Side-chain swaps in a minibinder against a bacterial DUF86 domain-containing protein

The target was a bacterial DUF86 domain-containing protein, represented by the sequence: MVDKPKLDQVLSNCREYVRSLARLRDVPRDAFLSDPDRVASAKYFFVIAIEACLDAANHIVSSECFRLPSDHADSFRVLAENGVVGEELLPALMAMARFRNRLVHVYWQVDDSLVREYLETRLGDFEAYVAQVARFSRSKPAE

The starting binder was a 77-residue miniprotein: MEEKLKKEILEEVERSKKVKNALFKIVFALLAIEHYLEKKGEMGELYKAVVKAKDELKFIVEAIEEYNDIIEEKLAQ

Backbone model:
């Protein structure tokens, strides 16, 4: 059974991290790429924002007794299979899982311009995910 | 790279993926135990050990996943 207060807190944390990413996005591209502290901050906020998305997904999968996923990307697939998130969002979510895995395990190989590209083009995917999971959480009876 | 050797490496990657998938399912068993202990309010040393084991196994699974991805990427070059 989904723990709604726990899920709501995870989503709230994710929103906060995405707001921090949006502030970094508002920095002009050249100023961002020339500042190692801003680049490091964006990488950090991406890691913890995506981790929050995965934590929410894995909590839902476990609590609803859905099909057990085979990896992080499959966790998002299980959500889509069960109507928690839309199929149209799934490719972006699976890309998030891979991006986060690279940031955590091969940090020094992640291209700063790729991080900037995610800042410019991908924050809407987080917002869509959070909105869809929040709708799912509201649809569950209070316990 | 010799085509036979490439095929053998990809077969080892597939075996590694099967091991990784099984380990990831164990992460979910640990997650279920973690939630059970939270519901009972038993947040002591056993709970901390379960959380730590889950997080360490998650990290290992993720590292295996990235290693396999790197090998496949290099073989595609």
């Amino acid at each position: 059974m989904v723990d709604k207060p726990k899920l709501d807190q995870v989503l709230s944390n994710c929103r906060e991290y995405v707001r921090s990413l949006a502030r970094l996005r508002d920095v002009p591209r050249d100023a961002f790429l020339s500042d190692p502290d801003r680049v490091a901050s964006a990488k950090y906020f991406f890691v913890i924002a995506i981790e929050a998305c995965l934590d929410a997904a894995n909590h839902i999968v476990s609590s609803e007794c859905f099909r057990l996923p085979s990896d992080h990307a499959d966790s998002f697939r299980v959500l889509a299979e069960n109507g928690v998130v839309g199929e149209e969002l799934l490719p972006a979510l699976m890309a998030m899982a891979r991006f986060r895995n690279r940031l955590v395990h091969v940090y020094w190989q992640v291209d700063d311009s790729l991080v900037r590209e995610y800042l410019e083009t991908r924050l809407g995917d987080f917002e869509a995910y959070v909105a869809q999971v929040a709708r799912f959480s509201r649809s569950k009876p209070a316990e | 790279m010799e085509e036979k050797l490439k095929k053998e490496i990809l077969e080892e990657v597939e075996r590694s993926k099967k091991v990784k998938n099984a380990l990831f399912k164990i992460v979910f068993a640990l997650l279920a135990i973690e939630h059970y202990l939270e519901k009972k309010g038993e947040m002591g040393e056993l709970y901390k050990a379960v959380v730590k084991a889950k997080d360490e196994l998650k990290f290992i699974v993720e590292a295996i996943e990235e290693y396999n991805d790197i090998i496949e990427e290099k073989l595609a070059q």

Every structure and outcome described here reflects a computed view of the interface, not a laboratory measurement.

The first round swapped K to G at position 20, in the binder's first helix, with no expected effect on affinity. K20 had formed a salt bridge with target D71, whereas glycine made no lasting contact, and binder H35 lost its hydrogen bond to target K6. Both links seemed dispensable. The starting design remained the parent, the best design so far, against which each swap was judged.

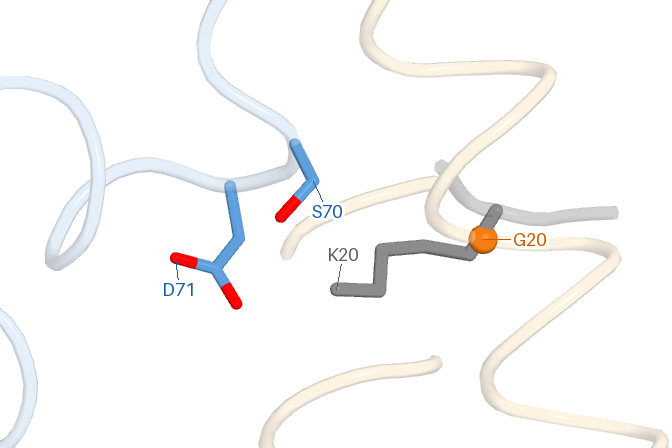
K to G at position 20 near target S70 and D71, with the old side chain gray, the new one orange and target residues blue. Only one of the repeated predictions is pictured each time, with dashes for its possible hydrogen bonds; the text follows the consensus of the predictions, so the two can differ.

Swapping E to L at position 66, in the second helix, left predicted binding unaffected. Glutamate had hydrogen-bonded to target N101 and paired with R102. Leucine kept a contact with target V106 and added H105, so nonpolar packing may have offset the lost polar links. The swap was not kept.

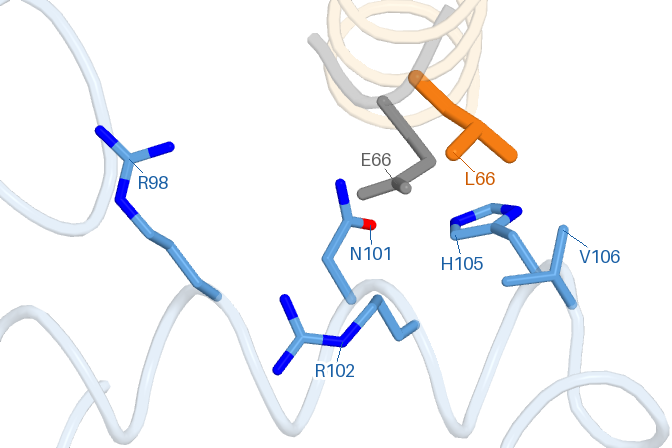
E to L at position 66, with target R98, N101, R102, H105 and V106.

With D to E at position 69 applied, binding was presumably maintained. The longer acid only grazed target R98, where aspartate had made a salt bridge, suggesting that this second-helix pairing contributed little. The parent was unchanged.

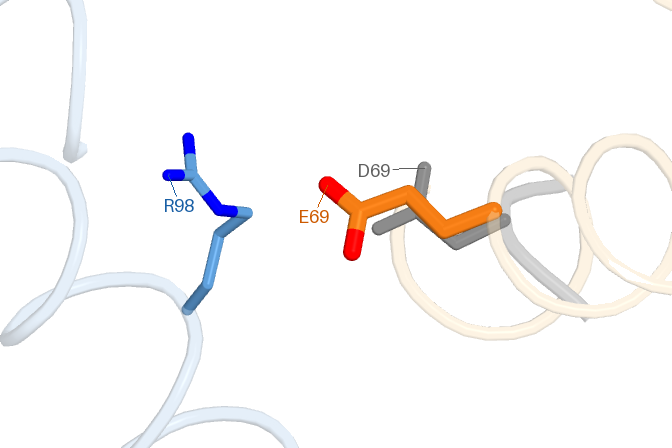
D to E at position 69, with target R98.

After E to N at position 62, in the second helix, binding was expected to decrease relative to the parent. Glutamate had paired with target R100 and hydrogen-bonded to H72, H105 and, through a backbone contact, N101. The variant could not be placed reliably on the target, so a failure of asparagine to sustain this network was only a possibility.

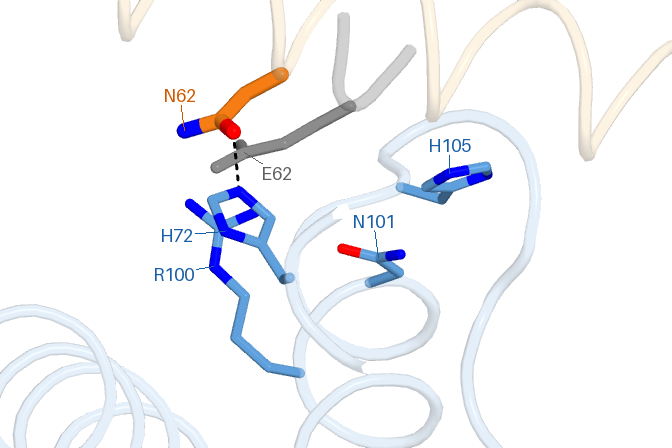
E to N at position 62, with target H72, R100, N101 and H105.

The predicted effect of F to L at position 24 was detrimental. This first-helix ring had rested against target P69, S70, D71 and H72. No dependable binding arrangement emerged with leucine, perhaps because that stretch needed a broad, flat partner.

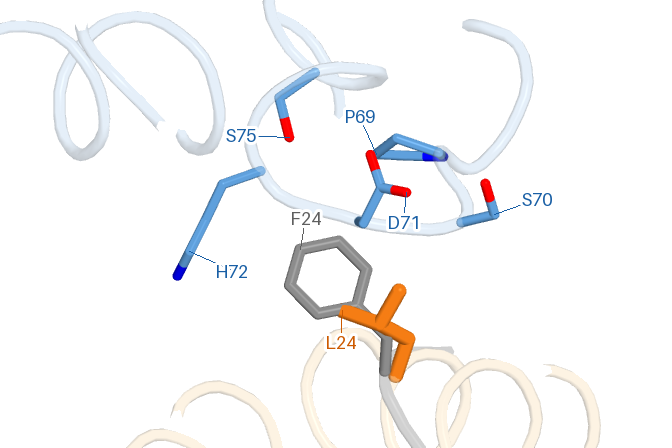
F to L at position 24, overlaid on the parent's pose, with target P69 to H72.

For K to S at position 20, the computed result was unaffected binding. Serine gave up the salt bridge to target D71 without finding a stable partner, and binder L31 lost contact with target N58. Again the lysine's charge appeared unnecessary, though the parent was retained.

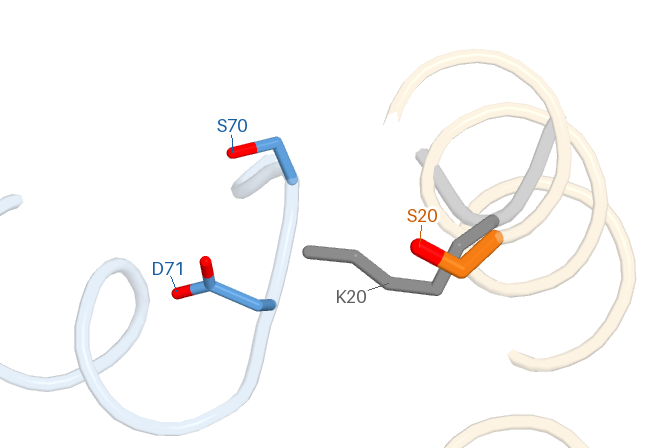
K to S at position 20, with target S70 and D71.

With K to H at position 20, binding was predicted to hold steady. Histidine lay against target D71 in place of the salt bridge. The second helix gained contacts with target V104, H105 and V106 while binder H35 lost those with K6 and H59, possibly an even trade. The swap was not adopted.

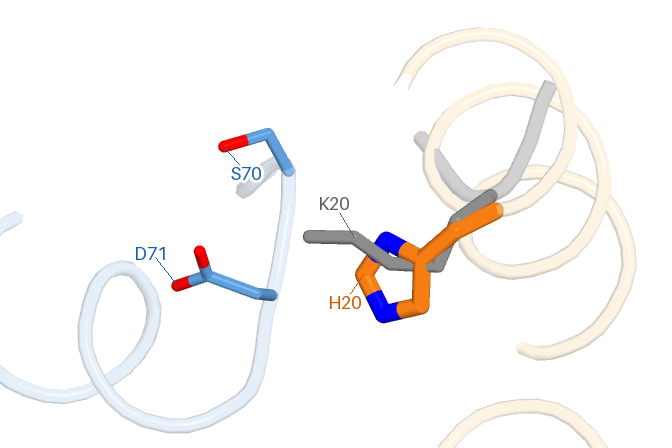
K to H at position 20, with target S70 and D71.

Following E to N at position 65, binding was expected to fall below the parent's. This second-helix glutamate had sat near target D71, so removing its charge might have eased repulsion, yet the variant had no trustworthy placement. The parent's contacts did not explain the loss.

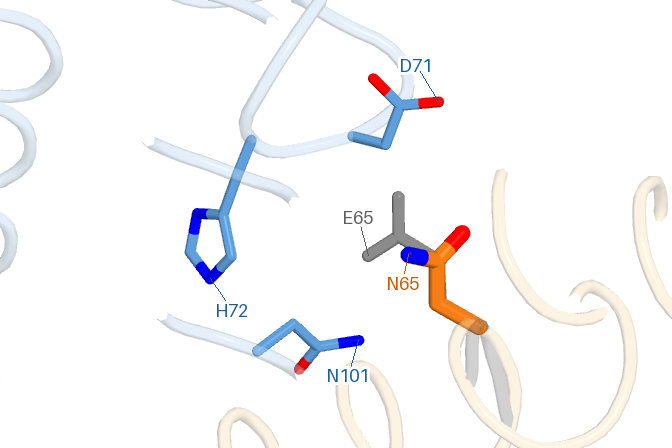
E to N at position 65, overlaid on the parent's pose, with target D71, H72 and N101.

The modelled effect of E to S at position 62 was beneficial, and this variant became the parent. Serine replaced glutamate's wider network with hydrogen bonds to target R100 and H105. Elsewhere, binder F59 reached target V104 and binder E34 paired with target K6, although binder H35 lost contacts. Since asparagine had fared worse, removing the charge could not be the whole explanation; a compact hydroxyl probably fitted the site better.

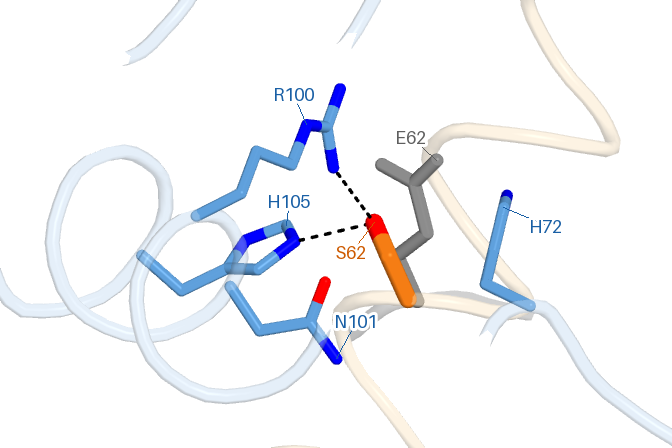
E to S at position 62, with target H72, R100, N101 and H105.

Swapping L to N at position 31, in the first helix, gave poorer predicted binding. Leucine had leaned on target N58, which the new asparagine scarcely reached, and binder F28 lost contact with target S62. A nonpolar side chain here may have supported packing along this target helix.

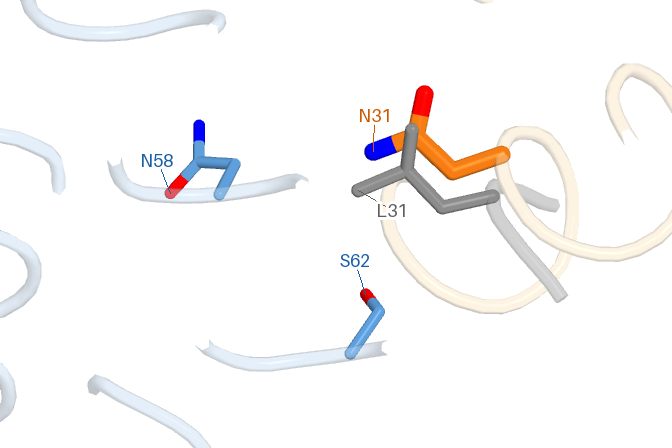
L to N at position 31, with target N58 and S62.

With K to G at position 20 applied to the parent carrying S62, predicted binding was greatly enhanced, and the swap was carried forward. Lysine had touched and paired with target D71, whereas glycine merely brushed S70. These contacts did not explain so large a gain. The same swap had been neutral in the first round, so its value apparently depended on the serine at binder position 62.

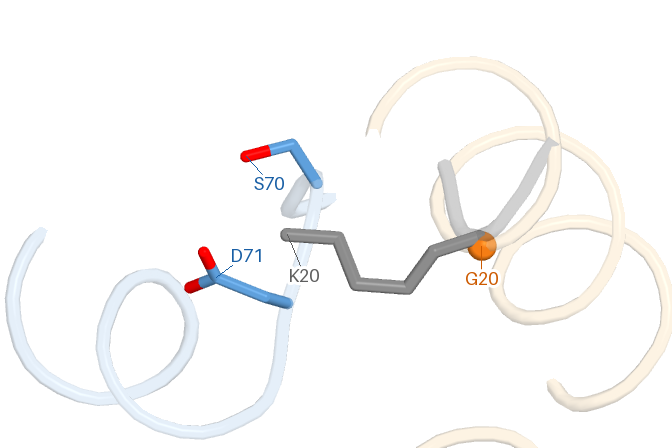
K to G at position 20, with target S70 and D71.

After K to Y at position 58, in the second helix, binding was expected to decrease relative to the new parent. Tyrosine exchanged a salt bridge with target D55 for a hydrogen bond to target N58 and contact with H72. Despite these links, the ring may have been too bulky for the site.

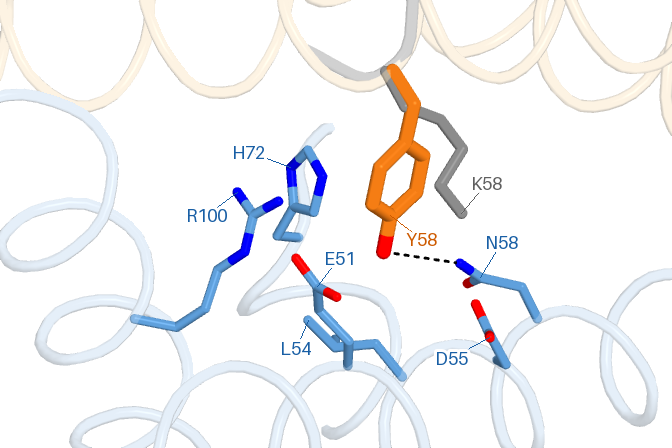
K to Y at position 58, with target residues including D55, N58 and H72.

The predicted effect of K to N at position 58 was beneficial, making this variant the parent. Asparagine also surrendered the bridge to target D55, but hydrogen-bonded to H72. Losing the charge was thus unlikely to account for the tyrosine result by itself, and a short polar group seemed to suit the neighboring histidine.

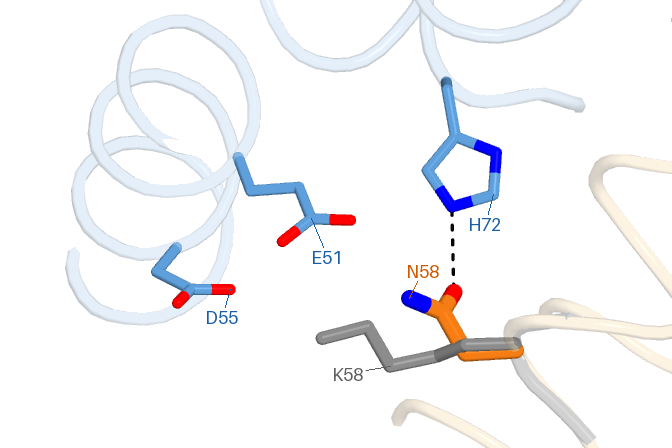
K to N at position 58, with target E51, D55 and H72.

For A to I at position 32, in the first helix, the computed result was poorer binding. Both residues only skimmed target S62, so the added bulk bought no packing. Binder E34 lost its salt bridge to target K6, hinting that the branched side chain had shifted this end of the helix.

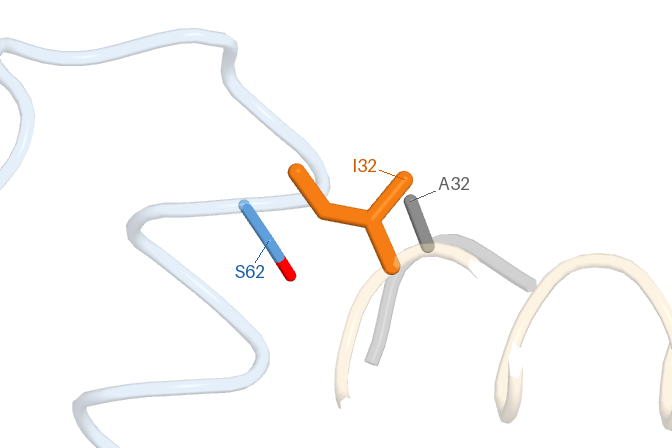
A to I at position 32, with target S62.

With F to S at position 28 applied, binding was presumably reduced. The first-helix ring had covered target N58, V61, S62, L68 and P69, spanning a helix and the following loop. Serine kept only a glancing contact with L68 and was probably too small and polar for this partly hydrophobic patch.

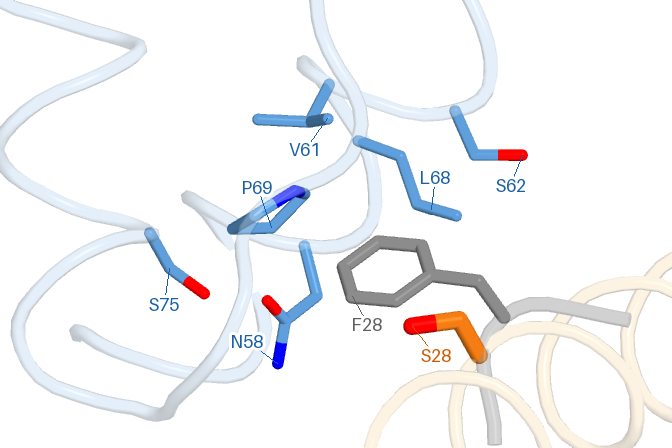
F to S at position 28, with target N58, V61, S62, L68 and P69.

Following F to T at position 24, binding was expected to weaken. Threonine touched target S70 and hydrogen-bonded to its backbone, but lost the ring's contacts with P69, D71 and H72. Taken with the leucine result, this suggested that neither a hydrogen bond nor a smaller hydrophobe could replace the aromatic surface.

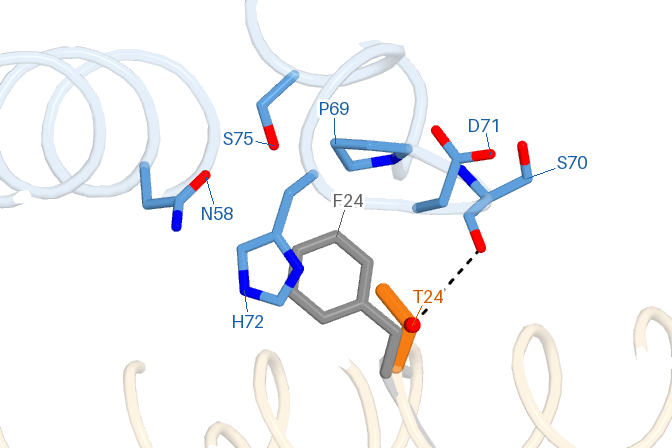
F to T at position 24, with target residues including P69 to H72.

No effect on affinity was expected from H to N at position 35, in the first helix. Histidine had made only faint contacts with target M1, D3, H59 and S63, while asparagine hydrogen-bonded to K6. That bond had been lost without cost in earlier rounds and again seemed to matter little. The parent stayed as it was.

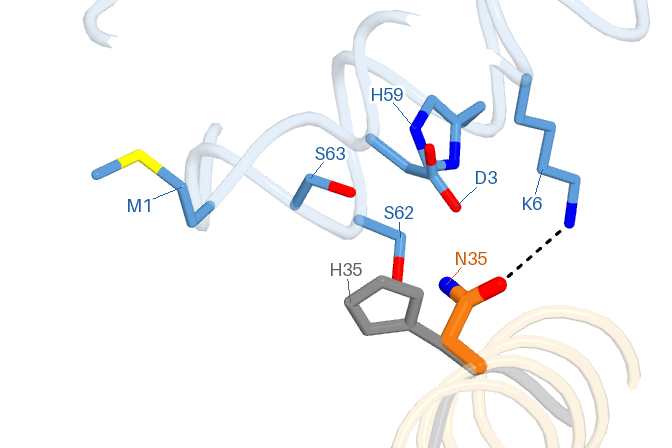
H to N at position 35, with target M1, D3, K6, H59 and S63.

Swapping F to R at position 59, in the second helix, gave poorer predicted binding. Phenylalanine had nestled against target V104 and H105, whereas arginine found no consistent partner. Binder S62 and A63 also lost their hydrogen bonds to H105, and new contacts from binder E66 and I70 did not compensate. The ring probably helped seat this helix.

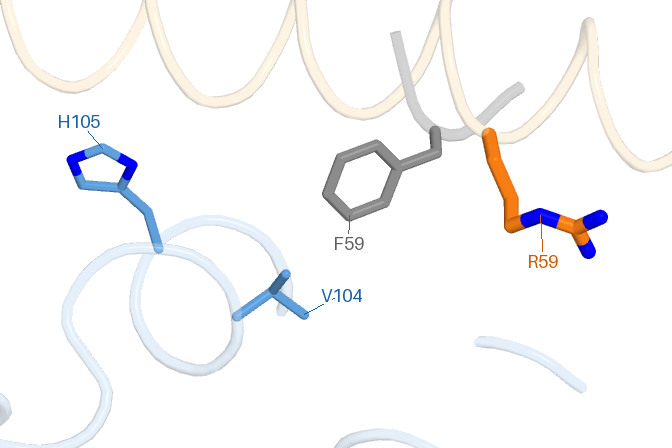
F to R at position 59, with target V104 and H105.

The best design combined E to S at position 62, K to G at position 20 and K to N at position 58. It had a confidently modelled interface and was predicted to bind far better than the start. Its sequence was: MEEKLKKEILEEVERSKKVGNALFKIVFALLAIEHYLEKKGEMGELYKAVVKAKDELNFIVSAIEEYNDIIEEKLAQ

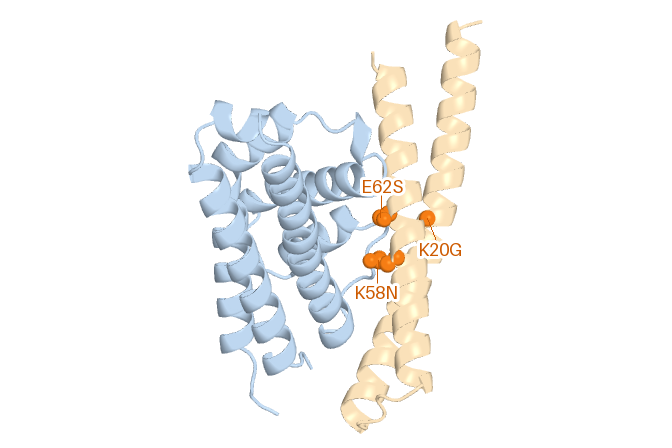
The final complex, with the target pale blue, the binder pale orange and side chains differing from the start as orange spheres.

Overall, the predictions favored a binder anchored by aromatic rings: F24 across target P69 to H72, F28 on the patch around target V61 and L68, and F59 against target V104 and H105, with nonpolar L31 in support. They also favored compact hydrogen-bonding residues on the second helix, namely asparagine at 58 facing target H72 and serine at 62 facing target R100 and H105, together with glycine at 20 once that serine was present. Binder E65, which hydrogen-bonded to target H72 and N101 in the final model, was worth keeping, while positions 35, 66 and 69 tolerated the swaps tried. The predictions disfavored replacing the rings with smaller or charged groups, adding bulk at 32 or 58, and placing asparagine at 31, 62 or 65.